The target is a DUF3151 family protein from Actinomycetota.

Target sequence: MSANVNLSGVGPADMRLPEVDTQLTAALDSALNQCDRDRRSAVVQLVAANPTYLEGWAWMGALGRDTMDSYMAYRVGYHRGLDALRGNGWKGSGYVRWSHLPNRGFLKCLQGLAKTSRLIGDNAEADRCEQFLLQLDPSHTF

Starting binder sequence: DSFFGKLSEEQIKLLAKILDARDKKSIDKALKKAEEFEKKDGKSKFYDFLFKYLKLVKKNPKAGSPADKYMIEFMLKH

In silico complex, binder last:
Amino acid sequence: MSANVNLSGVGPADMRLPEVDTQLTAALDSALNQCDRDRRSAVVQLVAANPTYLEGWAWMGALGRDTMDSYMAYRVGYHRGLDALRGNGWKGSGYVRWSHLPNRGFLKCLQGLAKTSRLIGDNAEADRCEQFLLQLDPSHTF
Amino acid sequence: DSFFGKLSEEQIKLLAKILDARDKKSIDKALKKAEEFEKKDGKSKFYDFLFKYLKLVKKNPKAGSPADKYMIEFMLKH
Repeated sequence: MSANVNLSGVGPADMRLPEVDTQLTAALDSALNQCDRDRRSAVVQLVAANPTYLEGWAWMGALGRDTMDSYMAYRVGYHRGLDALRGNGWKGSGYVRWSHLPNRGFLKCLQGLAKTSRLIGDNAEADRCEQFLLQLDPSHTF
Repeated sequence: DSFFGKLSEEQIKLLAKILDARDKKSIDKALKKAEEFEKKDGKSKFYDFLFKYLKLVKKNPKAGSPADKYMIEFMLKH
């Protein structure tokens, strides 16, 4: 008997977030090419103008000035990512795979949230986030 | 260093619930809970931020709304 994760005998359907506007991805590349001093500010400005851009939140978290700065960005990006998933028909159990590039902004935010939750001592939340990553894409090493 | 780096574990949990609140019922519940925390802890910039954020979310709960912009500006400032 193959692994049967639901009553239909078929695993959860893949959730594929829509392609990101190429103007946004180009703007992010431009921001990341700024010198070290200006890079964070450029990413923050991009996110302020485009607050639903999940990869932007992920980079804002990666460029955080300290742990809580990173945590806040990852936390917000994670929740906006859940909004995007649910707005695109996700019902809480479908796979959200790393191999689908538009999913990566959300997954990076969740991974960052797991890491920063661990660093601030919220081990229950870190465990939850790590288990959620495994649920979302069990074939990818996070 | 950051403003949020001085929060207690319970304040961080409150913040996480507030950031997840998108419908009127959950927003109203979050506001009430923030008021209970402020009554216990006393007034602070943290609770002033939560109340301003929640008022903006209540007006427009969609992602990318003025609530998100206020939060980003607050994070930049602090």

All structures and binding outcomes described here are computed predictions, and none comes from an experiment.

## Round 1: Ile72Phe

Think of Ile72Phe as a predicted downgrade to binding. In the starting design, our first reference, Ile72 sits on binder helix 4 and rests against the target's Val47, Ala48 and Trp57. With phenylalanine there, no reliable bound arrangement emerges. Both side chains are hydrophobic, so the likely difficulty is fitting a broad, rigid ring into this patch. The reference is unchanged.

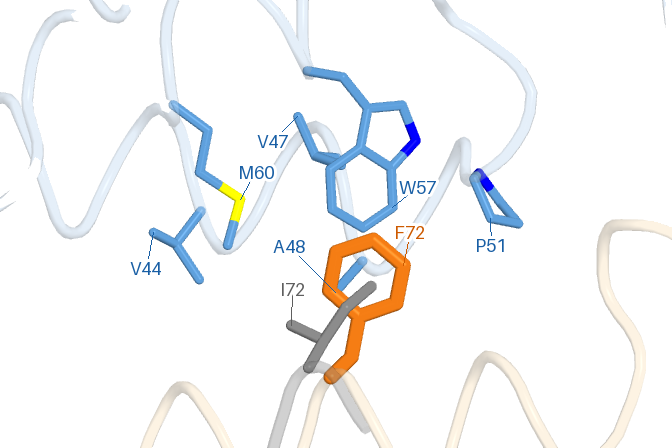
Ile72Phe near target Val44, Val47, Ala48, Pro51, Trp57 and Met60, with the old side chain gray, the new one orange and target residues blue. Only one of the repeated predictions is pictured each time, with dashes for its possible hydrogen bonds; some don't hold up in repeat predictions, and the text doesn't count them.

## Round 2: Phe4Leu

For the Phe4Leu variant, predicted binding to the target deteriorates. Phe4, in the binder's opening loop, lies against target Met72, whereas the leucine variant cannot be placed with confidence. Aromatic rings pair well with methionine, and the smaller leucine may cover it less effectively. Phe4 stays.

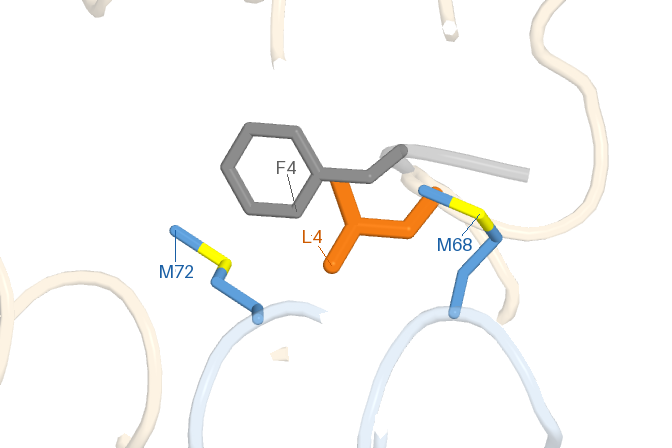
Phe4Leu beside target Met68 and Met72.

## Round 3: Ile18Val, Leu19Ile and Ile72Val

If the binder carries Ile18Val, Leu19Ile and Ile72Val, it is predicted to bind much more strongly. On helix 1, position 18 makes no lasting target contact in either form, while Ile19 keeps leucine's contact with target Arg75 and adds Val76. On helix 4, Val72 retains the target's Val47, Ala48 and Trp57 and gains Val44. Elsewhere, binder Ala16 meets target Arg75, and binder Arg22 loses its salt bridge to target Asp83.

Valine is one carbon smaller than isoleucine and may let helix 4 settle closer, but no single mutation can be given the credit. All three pass into the new reference.

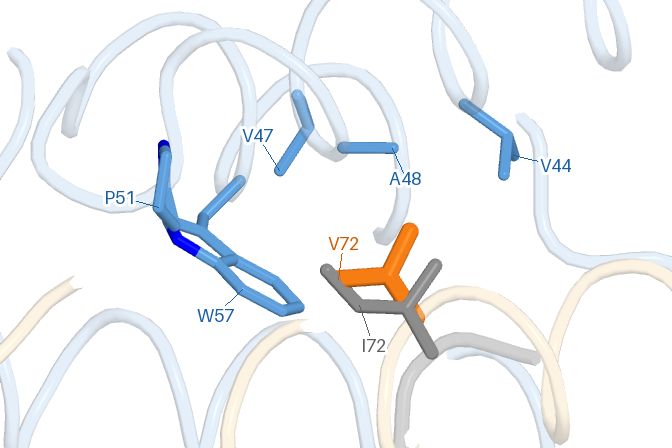
Ile72Val among target Val44, Val47, Ala48, Pro51 and Trp57.

## Round 4: Gly64Leu

The Gly64Leu variant is expected to lose much of its affinity for the target. Gly64, in a binder loop, only grazes target Pro51. Leucine grazes target Arg80 instead, and binder Leu15 gains a contact with target Tyr71. These small changes do not explain the loss. Glycine allows backbone angles that other residues resist, and the loop may need that freedom. Gly64 is retained.

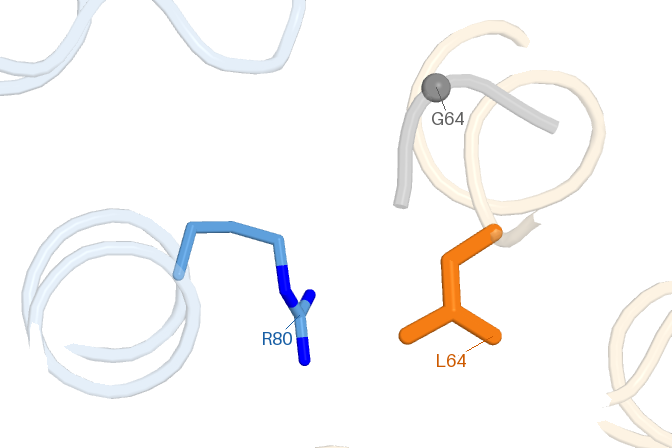
Gly64Leu near target Arg80, with the old binder superimposed on the new pose.

## Round 5: Ile12Glu, Asp20Phe and Met75Arg

Think of Ile12Glu, Asp20Phe and Met75Arg together as a large downgrade to predicted binding. On helix 1 of the reference, Ile12 touches target Ile120 and Asp20 hydrogen-bonds to target His79. On helix 4, Met75 nestles among the target's Met60, Met72 and Ala73, with backbone hydrogen bonds to target Arg40 and Arg65.

The variant yields no dependable complex and is dropped. It puts charges at two hydrophobic contacts and removes a hydrogen-bonding side chain, any of which could be responsible.

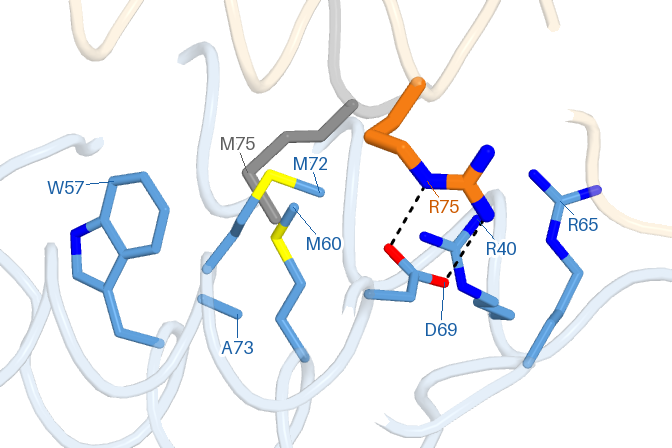
Met75Arg with target Arg40, Trp57, Met60, Arg65, Asp69, Met72 and Ala73.

## Round 6: Val72Trp

For the Val72Trp variant, modelled binding deteriorates sharply. Binder Val72 fits against the target's Val44, Val47, Ala48 and Trp57, but with tryptophan the binder finds no convincing position. As with phenylalanine in round 1, the patch seems too confined for a large ring. Val72 remains.

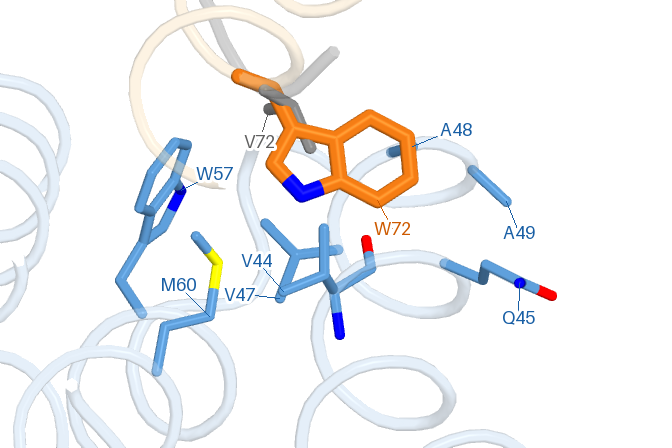
Val72Trp overlaid on the reference pose, with target residues including Val44, Val47, Ala48 and Trp57.

## Round 7: Val72Tyr

If the binder is mutated by Val72Tyr, it is expected to bind far less strongly. Valine's hydrophobic contacts again give way to an uncertain placement. Tyrosine brings a hydroxyl that is costly to bury, but all three aromatic residues fare poorly here, which makes bulk the simpler inference. The reference keeps valine.

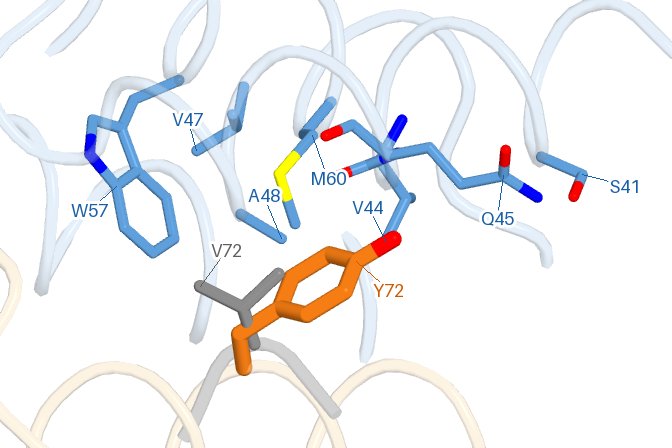
Val72Tyr overlaid on the reference pose, with target residues including Ser41, Val44, Val47, Ala48 and Trp57.

## Round 8: Lys13Thr, Leu15Met and Gly64Tyr

The variant with Lys13Thr, Leu15Met and Gly64Tyr is predicted to lose a great deal of affinity. On helix 1, Thr13 gives up lysine's faint contact with target Asp122, while Met15 presses against the target's Met68, Tyr71 and Met72, which leucine only brushes. In the loop, Tyr64 skims target Pro51 just as glycine does.

The contacts offer no clear cause. Replacing Gly64 is a reasonable suspect after round 4, although its effect is not isolated here. None of the three mutations is kept.

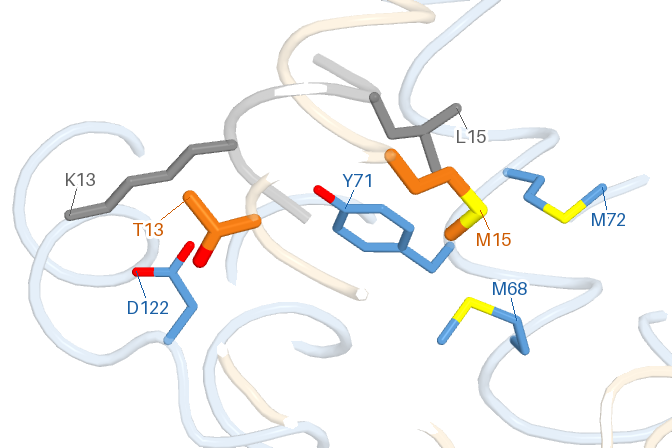
Leu15Met and Lys13Thr with target Met68, Tyr71, Met72 and Asp122.

## Round 9: Phe4Met, Met71Leu and Phe74Leu

Think of Phe4Met, Met71Leu and Phe74Leu as a combined downgrade to computed binding. Binder Met4 keeps the contact with target Met72 and adds Met68. On binder helix 4, Leu71 meets target Val76 as methionine does, and position 74 has no consistent partner before or after. Binder Arg22 also gains contact with target Arg80 and a salt bridge to Asp83.

The added contacts leave the decline unexplained. Losing two aromatic rings might disturb the binder's own packing. The reference stands.

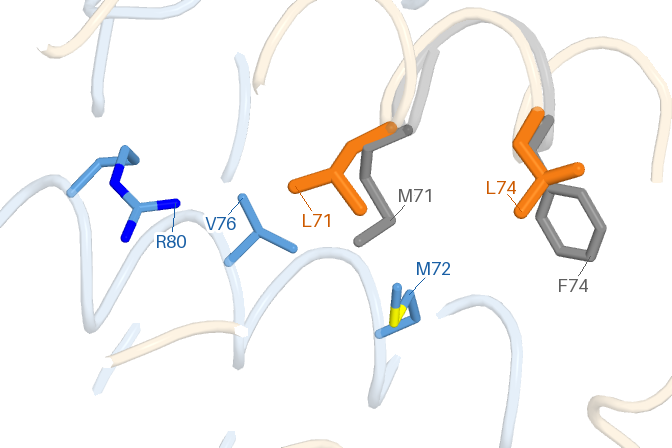
Met71Leu and Phe74Leu with target Met72, Val76 and Arg80.

## Round 10: Tyr53Thr

For the Tyr53Thr variant, predicted binding improves. Tyr53, on binder helix 3, makes only glancing contact with target Arg80, and threonine has no persistent contact at all. Meanwhile, binder Met75 gains packing against target Trp57. Any benefit is probably indirect, perhaps through a small adjustment in how helix 4 sits. This variant becomes the reference.

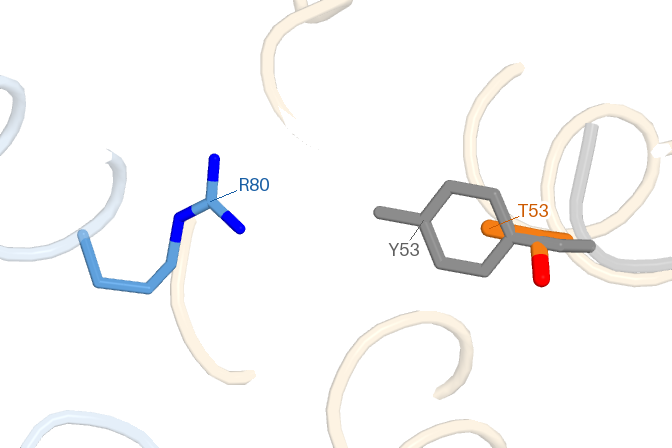
Tyr53Thr near target Arg80.

## Round 11: Ala16Val

If the binder takes on Ala16Val, it is predicted to bind more strongly. Both residues lean from helix 1 onto target Arg75, and valine's two extra carbons may better cover the nonpolar stretch of that side chain. Elsewhere, binder Ser2 gains a hydrogen bond to target Asp66, and binder Phe4 and Leu15 pick up target Met68 and Met72, respectively.

A potentially repulsive approach of binder Glu9 to target Asp122 disappears, as do the contacts of binder Ser2 with target Met68 and binder Ile12 with target Ile120. Val16 is carried forward.

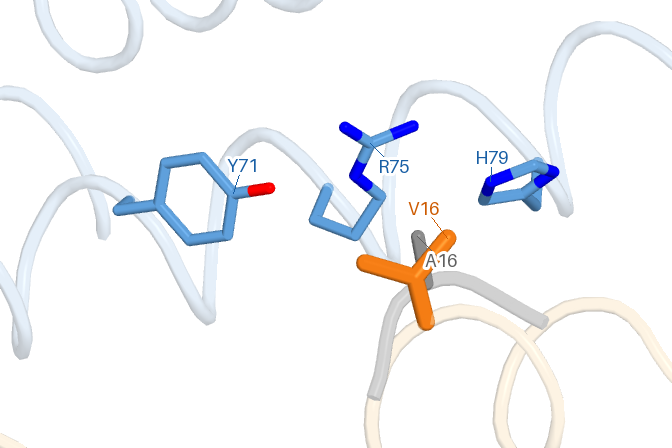
Ala16Val with target Tyr71, Arg75 and His79.

## Round 12: Thr53Tyr

The Thr53Tyr variant is expected to gain affinity for the target. The restored tyrosine again lightly touches target Arg80, while binder Arg22 gains packing against that arginine and binder Met75 against target Trp57.

This reverses round 10, yet both steps are favorable. The arrival of Val16 may alter the preference, or the two comparisons may reflect variability in the predictions; the contacts do not settle it. The new reference carries Tyr53 and Val16.

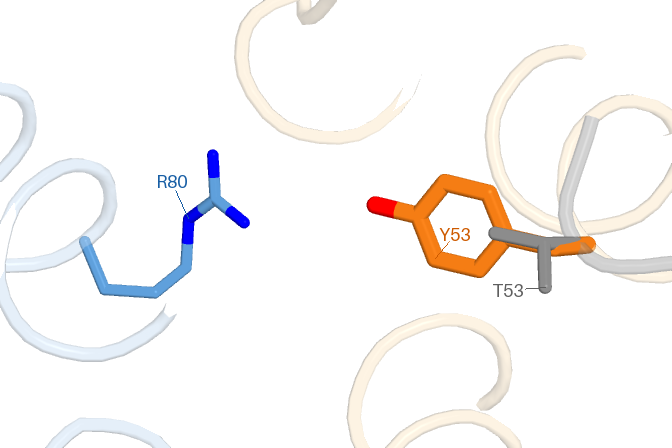
Thr53Tyr near target Arg80.

## Round 13: Asp20Asn, Val72Ser and Leu76Glu

Think of Asp20Asn, Val72Ser and Leu76Glu as a severe downgrade to modelled binding. In the reference, Asp20 hydrogen-bonds to target His79, Val72 sits against target Val47, Ala48 and Trp57, and Leu76 covers target Val44. The variant has no trustworthy bound structure and is set aside. Asparagine can still form hydrogen bonds, so suspicion falls mainly on the two polar replacements along the hydrophobic face of helix 4.

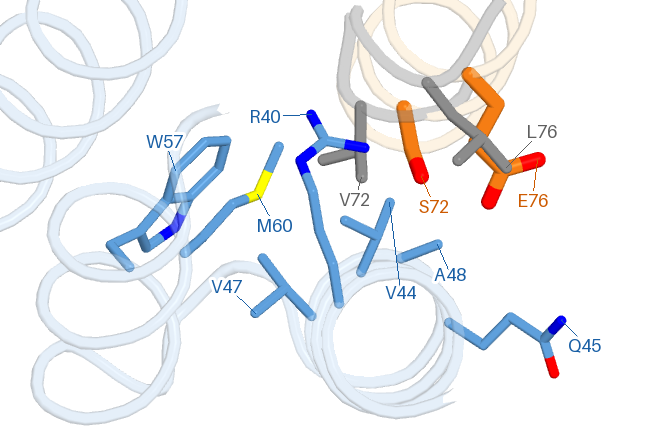
Val72Ser and Leu76Glu overlaid on the reference pose, with target residues including Arg40, Val44, Val47, Ala48 and Trp57.

## Round 14: Ile19Ala, Asp68Val and Lys69Thr

For the variant with Ile19Ala, Asp68Val and Lys69Thr, predicted binding deteriorates greatly. In the reference, Ile19 lies against target Val76 and His79 and makes a backbone hydrogen bond to Arg80. On helix 4, Asp68 contacts target Pro51, and Lys69 just reaches target Ala48.

The variant's position on the target is unresolved. Alanine would remove most of isoleucine's packing surface, a plausible cost, though the other mutations may contribute. All three are discarded.

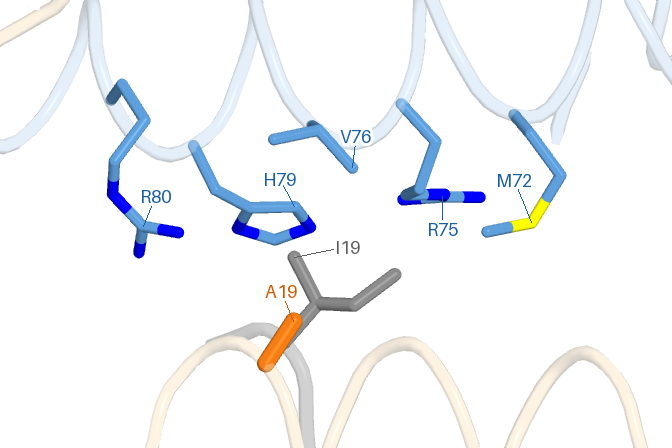
Ile19Ala overlaid on the reference pose, with target Met72, Arg75, Val76, His79 and Arg80.

## Round 15: Val16Trp

If the binder is mutated by Val16Trp, it is expected to bind much less strongly. Tryptophan keeps the contact with target Arg75 and extends to Glu125, but binder Ser2 loses its hydrogen bond to target Asp66. Together with round 11, this suggests a preferred size: valine fills the space better than alanine, while tryptophan may crowd it. Val16 stays.

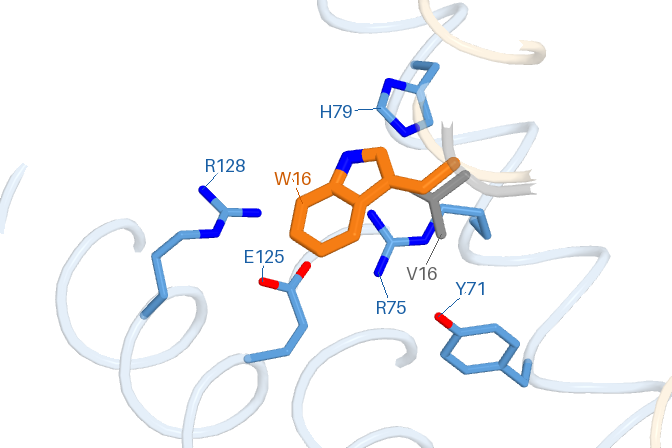
Val16Trp with target Tyr71, Arg75, His79, Glu125 and Arg128.

## Round 16: Leu15Phe, Ile19Arg and Lys69Met

The variant with Leu15Phe, Ile19Arg and Lys69Met is predicted to suffer a large loss of affinity. Binder Phe15 adds target Met68 and Tyr71 to the existing Met72 contact, and binder Met69 loses lysine's slight touch on target Ala48. Binder Arg19 leaves the target's Val76, His79 and Arg80. It instead forms salt bridges with target Asp122 and Glu125, hydrogen-bonds to Tyr71 and lies against the like-charged Arg75.

The binder shifts, and its Ile12, Val16 and Asp20 lose interactions with target Tyr71, Arg75 and His79, respectively. The new salt bridges apparently cannot compensate for unseating helix 1, and the reference is unchanged.

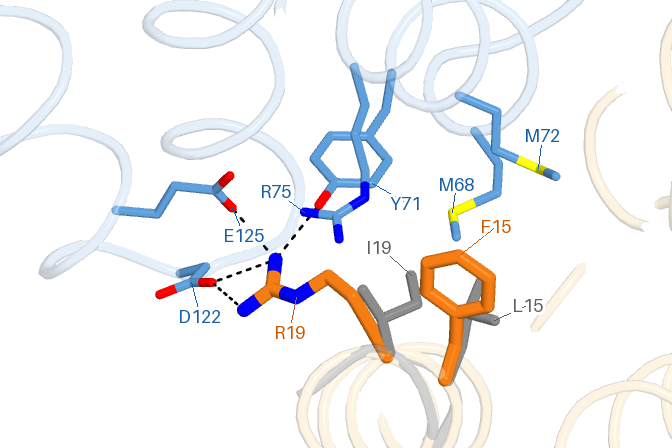
Ile19Arg and Leu15Phe with target Met68, Tyr71, Met72, Arg75, Asp122 and Glu125, the old binder superimposed on the new pose.

## Round 17: Arg22Lys

Think of Arg22Lys as a major downgrade to predicted binding. Arg22, in the loop after helix 1, rests against target Arg80 despite their shared charge. Lysine loses that packing and forms a salt bridge with target Asp83, while lying near the positive Arg80 and Arg86. Among other changes, binder Ile19 loses target Val76 and His79, and binder Val16 replaces Ile12 against target Tyr71.

Arginine's flat guanidinium group can stack on another arginine, which lysine cannot imitate. That contact may help hold helix 1 in place. Arg22 is retained.

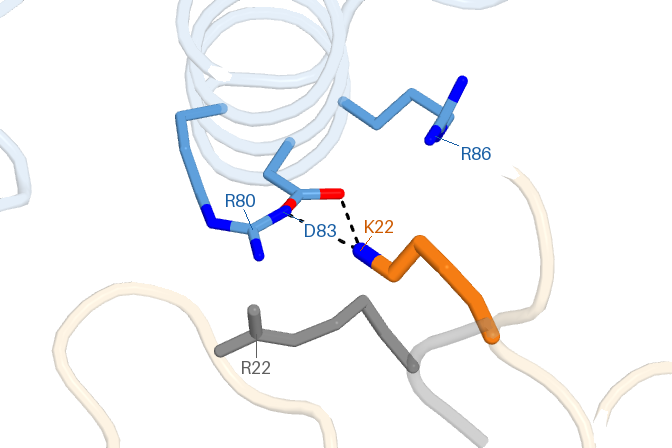
Arg22Lys with target Arg80, Asp83 and Arg86.

## Round 18: Asp68Tyr, Lys69Met and Val72Leu

For the variant with Asp68Tyr, Lys69Met and Val72Leu, computed binding deteriorates steeply. All three sit on helix 4. Tyr68 trades target Pro51 for Val76 and a hydrogen bond to His79, binder Met69 settles on target Ala48 and Pro51, and binder Leu72 adds target Met60 to valine's contacts.

The binder moves, separating its Phe4, Ile12 and Val16 from target Met68, Tyr71 and Arg75, respectively, although new contacts form, including a salt bridge from binder Asp20 to target Arg75. Extra bulk on helix 4 may displace the rest of the interface. These mutations are not kept.

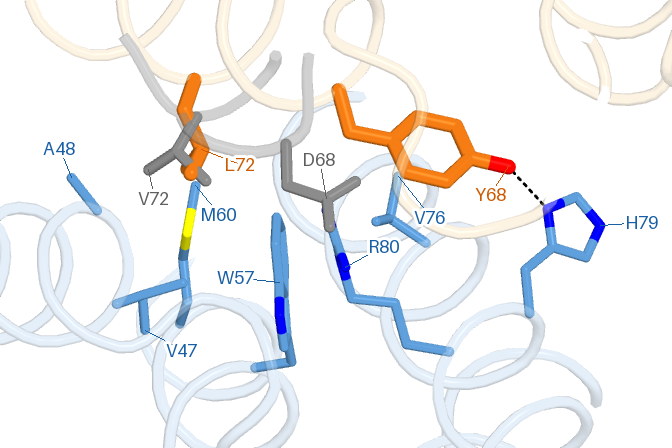
Val72Leu and Asp68Tyr with target Val47, Ala48, Trp57, Met60, Val76, His79 and Arg80.

## The final design and the target's preferences

The best design overall is the reference from round 12, predicted to bind far better than the start. It differs by Ala16Val, Ile18Val, Leu19Ile and Ile72Val, and its interface is modelled with confidence.

Final binder sequence: DSFFGKLSEEQIKLLVKVIDARDKKSIDKALKKAEEFEKKDGKSKFYDFLFKYLKLVKKNPKAGSPADKYMVEFMLKH

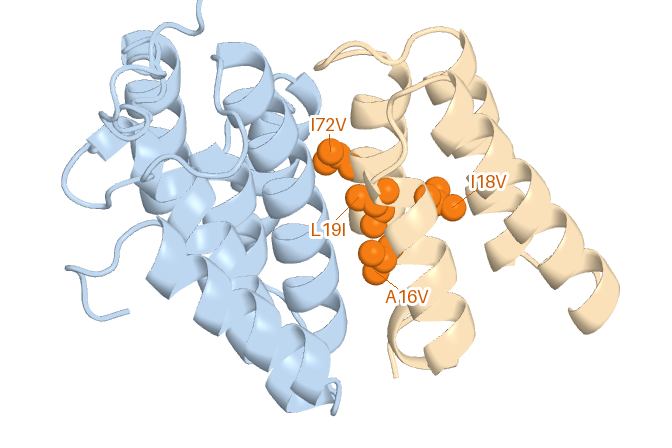
The whole final complex, with the target pale blue, the binder pale orange and side chains that differ from the start as orange spheres.

The predictions favor a closely fitted hydrophobic face on binder helix 4. Position 72 appears well served by a compact valine against target Val47, Ala48 and Trp57. Around it, binder Met75 engages target Trp57, Met60, Met72 and Ala73, while binder Met71 and Leu76 cover target Val76 and Val44, respectively. These three neighbors are mutated only in combinations, so their individual requirements are less certain.

On helix 1, the predictions favor modest, branched side chains: Val16 against target Arg75 and Ile19 against target Val76 and His79, supported by Ile12 on target Tyr71 and Leu15 on target Met72. In the binder's loops, they prefer an aromatic Phe4 beside target Met68 and Met72, arginine at 22 beside target Arg80, and glycine at 64. Binder Ser2 and Asp20 supply hydrogen bonds to target Asp66 and His79.

The predictions disfavor aromatic rings at binder position 72, tryptophan at 16, and combinations that put polar or charged residues on the hydrophobic contacts. Extra contacts and salt bridges do not by themselves improve predicted binding; what appears to matter is side chains sized to let helices 1 and 4 sit on the target together.